Engineer: The target is CRISPR-associated endonuclease Cas2 from Methanosphaera: MLTIIIYDIKETNNRNKVIKKLQHYGLKRIQKSAFMGDIKLSYKKELTLALQENIQASKDSIIIIPVCNTCQEKIITHGTPLKYTEDEYVIE

The starting minibinder is: SMEKRFLRMMNKMRPLFDALKADPKDKAARKELRRRVKRAARIFGPRVDELYNRIMAYFKRIGDEEKGDEFMVLFNDFTDAAEAFEKEDAN

The predicted pose of the binder on its target:
């Protein structure tokens, strides 16, 4: 299921650990503190727990937004297009 | 390519970030970092997240996790610095 993850993490080391986890699950960076991608249902619980391990609940926040197919079609963007699917890159 | 140019500019910032982590009062390093950060933000600004994703995909494809991790940290340092310098200019 398509998922958007938004975070506000104060400590740099914790933020880097969260970013590494998001990229491990194939999410792509869409803004400074936002990642997006398709997450298999079998990984959702594992990802949620791994993200919680790297934050301080009193200072940090992580928002996990599941997006159904119908809602995905209704996403509106302005400016730089969202790019969260893996594209073929030319190797030179 | 845009990816190569961005990566090269980012790698030149790495020793400046390291110097400022060791000595936050290093005025020469901070001045040079400011110049490089602002130039990269001006050239690549709207596309930095796309370029980040492409460079990370490259390191994943060749199996170089260490270079990928180093670039992830460097990019985060870059975006933090760009935001801080922009705030200073607005004042």
């Amino acid at each position: 299921m398509l998922t958007i993850i938004i975070y506000d993490i104060k400590e740099t080391n914790n933020r880097n650990k969260v970013i590494k986890k998001l990229q491990h699950y194939g999410l792509k960076r869409i803004q400074k503190s936002a990642f997006m991608g398709d997450i298999k249902l079998s990984y959702k619980k594992e990802l949620t727990l791994a993200l919680q391990e790297n934050i301080q609940a009193s200072k940090d926040s992580i928002i996990i937004i599941p997006v159904c197919n119908t809602c995905q079609e209704k996403i509106i963007t302005h400016g730089t297009p969202l790019k969260y699917t893996e594209d073929e890159y030319v190797i030179e | 390519s845009m990816e190569k140019r961005f990566l090269r500019m980012m790698n030149k910032m790495r020793p400046l970030f390291d110097a400022l982590k060791a000595d936050p009062k290093d005025k020469a390093a901070r001045k040079e970092l400011r110049r490089r950060v602002k130039r990269a933000a001006r050239i690549f600004g709207p596309r930095v997240d796309e370029l980040y994703n492409r460079i990370m995909a490259y390191f994943k494809r060749i199996g170089d996790e260490e270079k990928g991790d180093e670039f992830m940290v460097l990019f985060n340092d870059f975006t933090d610095a760009a935001e801080a310098f922009e705030k200073e200019d607005a004042n």

Analyst: All structures and binding outcomes here are computed predictions, not measurements.

Engineer: If the binder's only replacements are asparagine 53 to phenylalanine and phenylalanine 75 to tyrosine, does binding stay the same?

Analyst: No, predicted binding drops sharply, with no reliable pose. Originally, both residues rest against target Arg29, and Asn53 also hydrogen-bonds to its backbone. Phenylalanine's side chain cannot make that bond, though either replacement could be responsible.

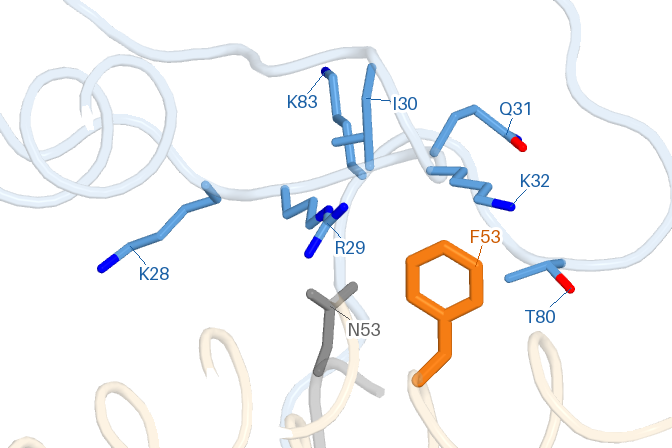
Asparagine 53 to phenylalanine, with the old side chain gray, the new one orange, and target residues including Lys28 and Arg29 blue. Throughout, dashed lines are the polar contacts of just the one model drawn; some don't hold up in repeat predictions, and the text doesn't count them.

Engineer: Following proline 46 to asparagine, how does the binder compare with the parent sequence, the best design so far?

Analyst: It is predicted to bind comparably. In helix 3, Pro46 makes a backbone hydrogen bond to target Thr80, which Asn46 only grazes. That bond seems to matter little.

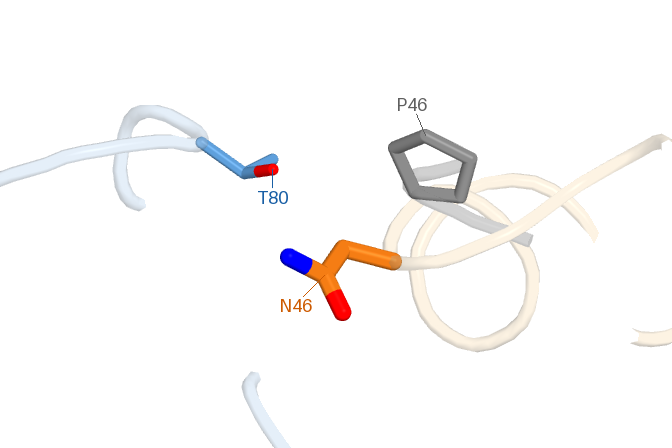
Proline 46 to asparagine, beside target Thr80.

Engineer: True or false: tyrosine 52 to tryptophan with asparagine 53 to glutamine weakens binding.

Analyst: True, predicted binding is far weaker, and the pose is uncertain. Tyr52 hydrogen-bonds to target Gln23 and, like Asn53, lies against Arg29. Larger side chains may not fit there, but their effects cannot be separated.

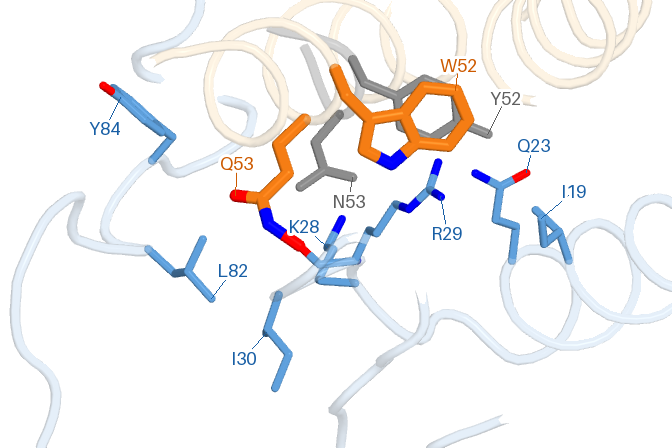
Tyrosine 52 to tryptophan and asparagine 53 to glutamine, near target Gln23, Lys28 and Arg29.

Engineer: With only glutamate 83 to aspartate, would binding remain the same?

Analyst: Yes, roughly, in the prediction. Both acids form a salt bridge from helix 4 to target Lys32, whose flexibility probably accommodates the shorter one.

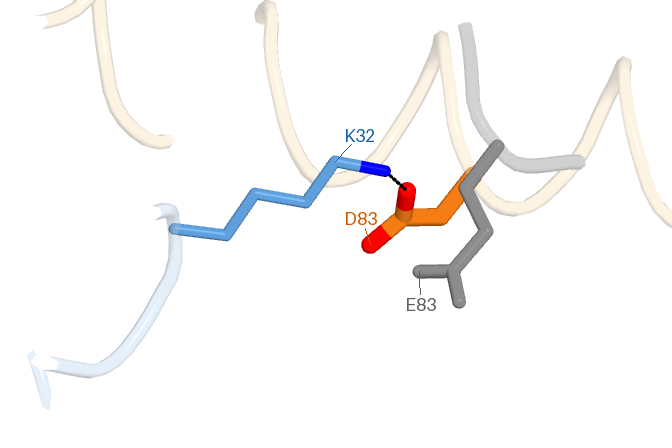
Glutamate 83 to aspartate, beside target Lys32.

Engineer: After aspartate 69 to tyrosine, how does the variant compare?

Analyst: Modelled binding is similar. The salt bridge to target Lys20 disappears, but the ring still lies against that lysine, which may compensate.

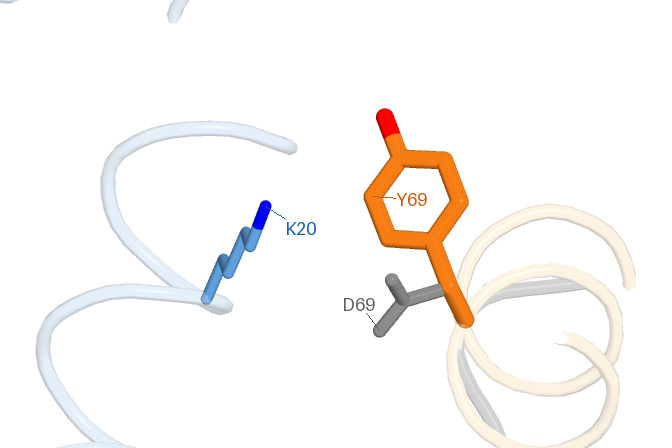
Aspartate 69 to tyrosine, beside target Lys20.

Engineer: True or false: methionine 72 to glutamine makes a weaker binder.

Analyst: True, it is predicted to be weaker. Met72, in helix 4, nestles against target Asn16, Ile19 and Lys20. Glutamine still touches Ile19 and hydrogen-bonds to Asn16, but leaves Lys20, while binder Asn76 trades target Arg29 for Arg15. This patch seems to prefer a hydrophobic side chain.

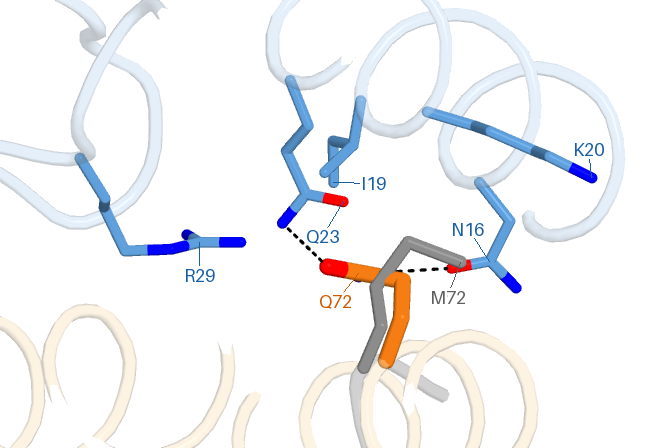
Methionine 72 to glutamine, near target Asn16, Ile19 and Lys20.

Engineer: If asparagine 53 to tyrosine is the sole difference, is binding unchanged?

Analyst: No, computed binding falls steeply, leaving no dependable pose. Changing this position alone is enough. The ring probably cannot fit where the small amide meets target Lys28 and the Arg29 backbone.

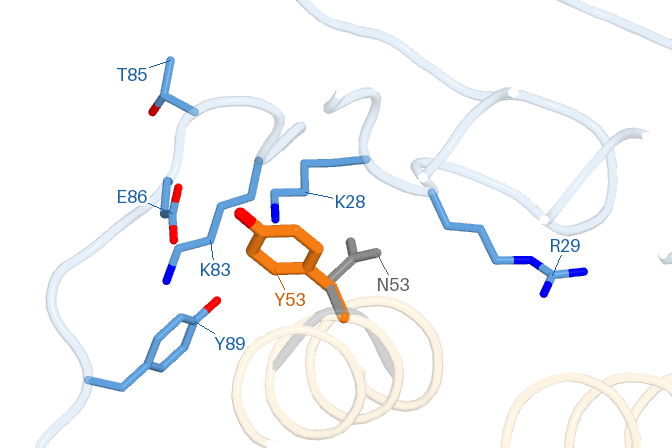
Asparagine 53 to tyrosine, laid onto the earlier pose near target Lys28 and Arg29.

Engineer: Following asparagine 53 to aspartate and aspartate 80 to glutamate, how does binding compare?

Analyst: It is predicted to be much worse, again without a trustworthy pose. Aspartate matches Asn53 in size but lacks its hydrogen-bond donor. Lengthening Asp80 might also disturb its salt bridges to target Arg15 and Lys32, so the cause is unresolved.

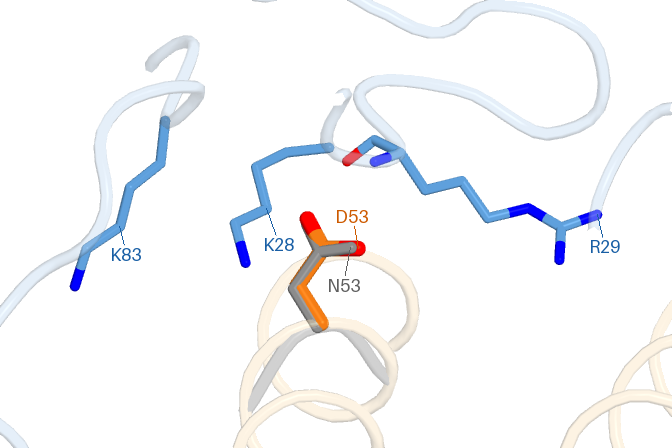
Asparagine 53 to aspartate, laid onto the earlier pose near target Lys28, Arg29 and Lys83.

Engineer: True or false: glutamate 50 to aspartate with threonine 79 to glutamate weakens binding.

Analyst: False, predicted binding strengthens, and this becomes the parent sequence. Glu79 keeps threonine's contact with target Lys32 and adds a salt bridge to Arg29, while Asp50 loses the bridge to target Lys83. Elsewhere, binder Glu3 and Ile55 reach target Ile91, and binder Lys60 pairs with Glu86, although binder Asn76 loses its bond to Arg29 and Asp80 its bridge to Lys32. An acid between two basic residues plausibly helps, but neither replacement is tested alone.

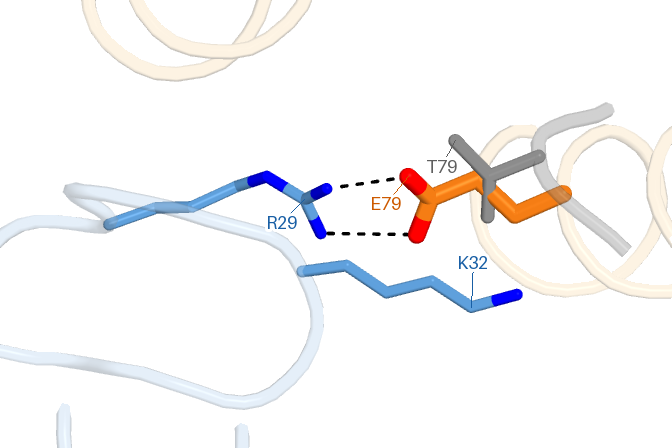
Threonine 79 to glutamate, beside target Arg29 and Lys32.

Engineer: If this parent sequence takes asparagine 53 to aspartate and glutamate 79 to glutamine, does binding stay level?

Analyst: No, it is expected to decrease greatly. Asp53 retains the modelled contacts with target Lys28 and Arg29, including the backbone bond, while Gln79 reduces the Arg29 salt bridge to a hydrogen bond. The lost charge at 79 or the new one at 53 may hurt, but the contacts do not explain so large a drop.

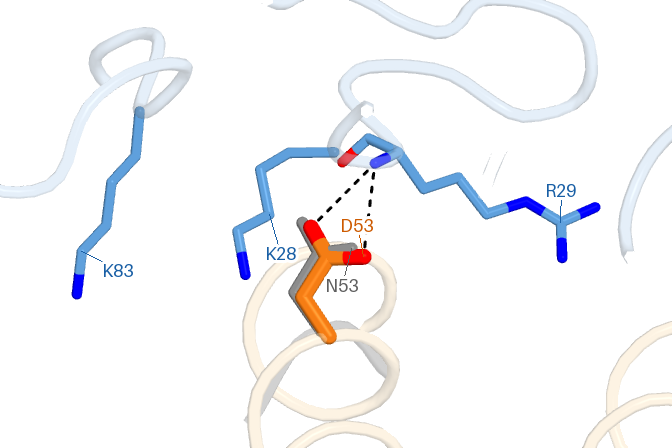
Asparagine 53 to aspartate, near target Lys28, Arg29 and Lys83.

Engineer: How does the binder fare after alanine 57 to glutamate?

Analyst: Predicted binding is comparable. Glu57 keeps alanine's contact with target Tyr89 and gains a salt bridge to Lys28, but binder Lys60 loses its bridge to Glu86. The two may cancel.

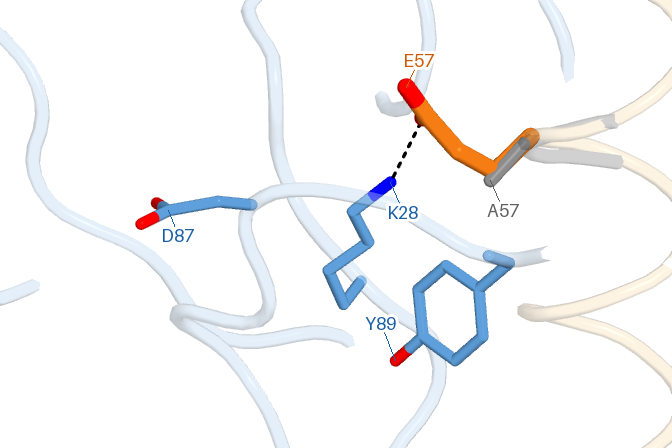
Alanine 57 to glutamate, near target Lys28, Asp87 and Tyr89.

Engineer: True or false: aspartate 80 to phenylalanine weakens binding.

Analyst: False, computed binding barely shifts. Asp80 hydrogen-bonds to target Thr12 and pairs with Arg15. The ring instead leans on Arg15 and Lys32, whose long side chains may offer enough surface to compensate.

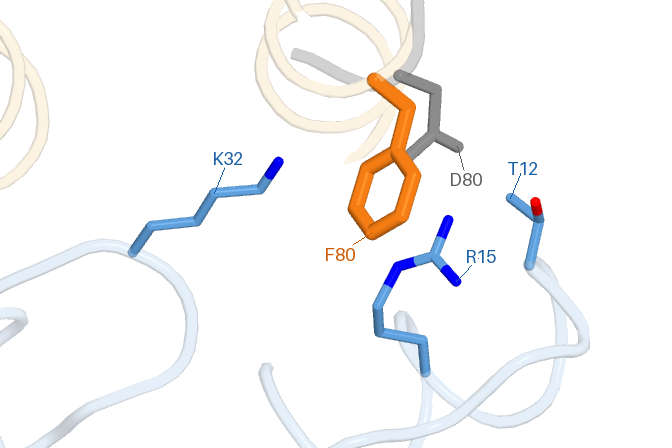
Aspartate 80 to phenylalanine, near target Thr12, Arg15 and Lys32.

Engineer: Would binding remain the same with asparagine 76 to tyrosine and aspartate 80 to tryptophan?

Analyst: No, it is predicted to fall heavily, and no convincing pose emerges. In the parent sequence, Asn76 hydrogen-bonds to target Arg15 and Asn16. Since position 80 tolerates phenylalanine, crowding at 76 is a reasonable suspect, although tryptophan could also be too large.

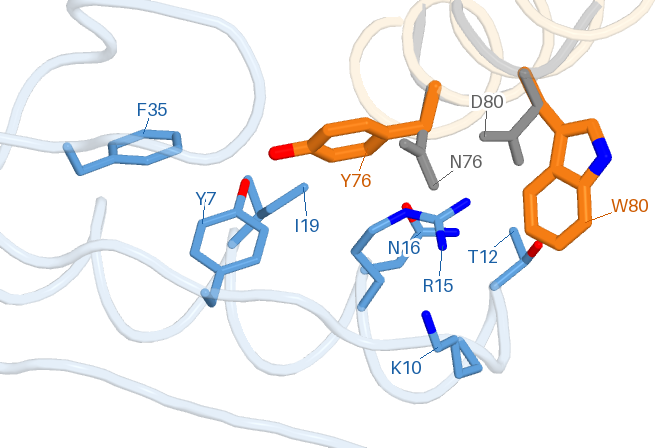
Asparagine 76 to tyrosine and aspartate 80 to tryptophan, laid onto the earlier pose near target Thr12, Arg15 and Asn16.

Engineer: Following aspartate 49 to phenylalanine and glutamate 79 to leucine, how does the variant compare?

Analyst: It is modelled to bind about equally, so the parent sequence stays. Both salt bridges to target Arg29 vanish. However, Phe49 extends aspartate's contact with target Arg29, Ile30 and Gln31 to Lys32, which Leu79 still touches. Binder Asn76 also regains Arg29, and Asp80 regains Lys32. These gains may offset the lost charges.

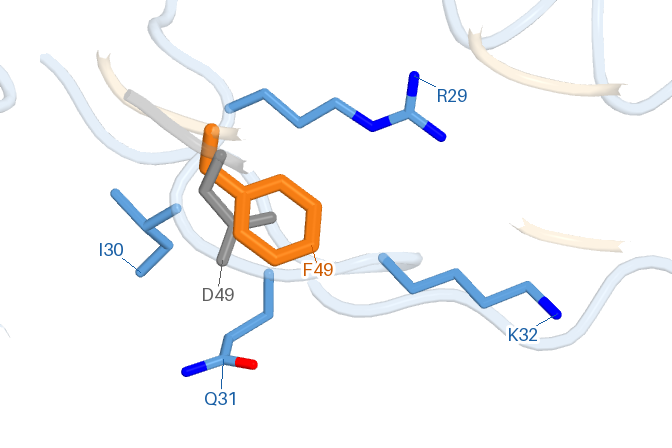
Aspartate 49 to phenylalanine, along target Arg29 through Lys32.

Engineer: True or false: glutamate 83 to aspartate weakens the current parent sequence.

Analyst: False, predicted binding hardly moves. As before, either acid reaches target Lys32. Binder Lys60 loses its bridge to Glu86 at little apparent cost.

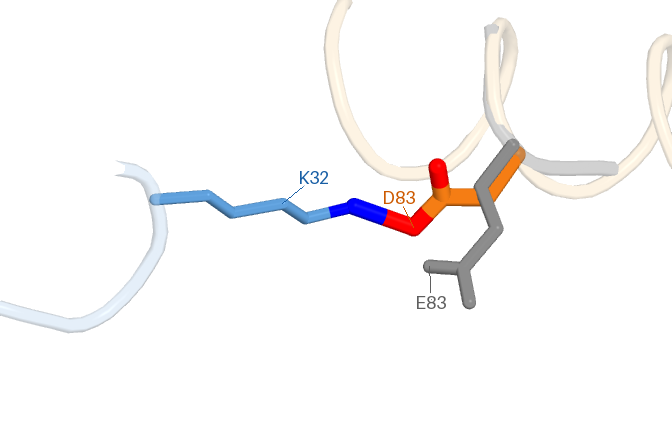
Glutamate 83 to aspartate, beside target Lys32.

Engineer: If arginine 61 to leucine and aspartate 80 to glutamate are the only differences, is binding unchanged?

Analyst: No, it is expected to decrease. Arg61 hydrogen-bonds to the backbone of target Tyr89, a residue leucine only brushes. Glu80 preserves the bonds to target Thr12 and Arg15, though binder Asn76 switches from Arg15 to Arg29. The lost backbone bond may be the cause, but the longer acid could contribute.

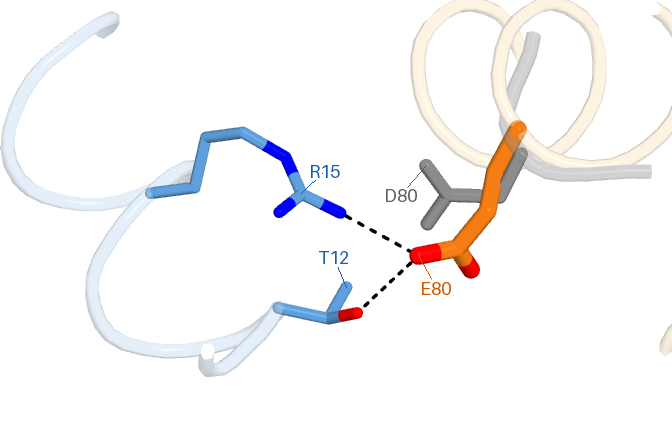
Aspartate 80 to glutamate, beside target Thr12 and Arg15.

Engineer: After aspartate 49 to tyrosine, how does the binder compare with the parent sequence?

Analyst: It is predicted to bind better, and the replacement is kept. Tyr49 gives up the salt bridge to target Arg29, but lies along Arg29 through Lys32 and hydrogen-bonds to the Lys32 backbone. Binder Tyr52 gains a hydrogen bond to Arg29, while some contacts with the target's tail disappear. A ring that covers the strand and carries a hydroxyl seems to suit this spot better than a charge.

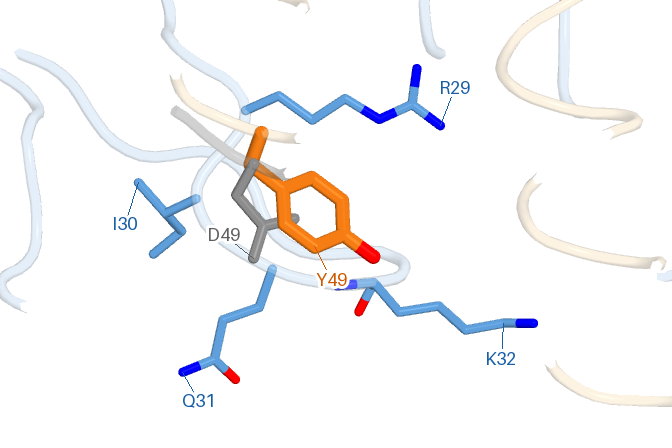
Aspartate 49 to tyrosine, along target Arg29 through Lys32.

Engineer: Which design is best overall?

Analyst: The one combining aspartate 49 to tyrosine, glutamate 50 to aspartate and threonine 79 to glutamate. It has a confidently modelled interface and is predicted to bind far better than the start: SMEKRFLRMMNKMRPLFDALKADPKDKAARKELRRRVKRAARIFGPRVYDLYNRIMAYFKRIGDEEKGDEFMVLFNDFEDAAEAFEKEDAN

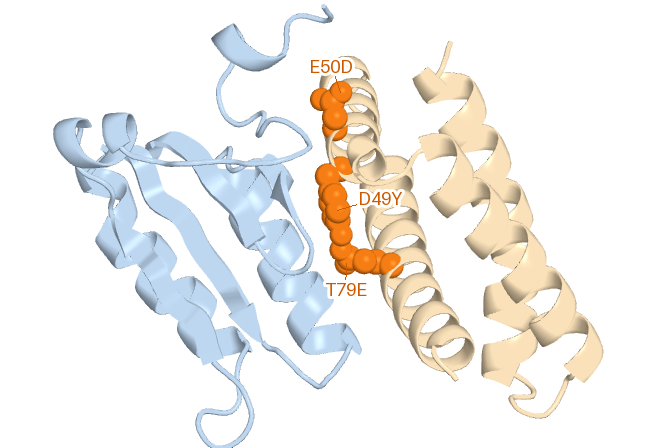
The final complex, with the target pale blue, the binder pale orange and the replaced side chains as orange spheres.

Engineer: What does this target want from a binder?

Analyst: The predictions favor helix 3 fitting closely against the target strand around Arg29. On the binder, that means tyrosine at 49, Tyr52 reaching target Gln23, and especially the small, neutral Asn53, since every variant replacing it fares far worse.

On helix 4, they favor hydrophobic Met72 against target Ile19 and Lys20, probably a compact polar residue at 76, and acids facing the basic surface, including Glu79 beside target Arg29 and Lys32. Not every salt bridge appears necessary: binder positions 69 and 80 each tolerate an aromatic replacement, and 83 accepts either acid.

They argue against bulk at 53 and glutamine at 72. They also disfavor large rings at 76 and 80 together, and leucine at 61 combined with glutamate at 80.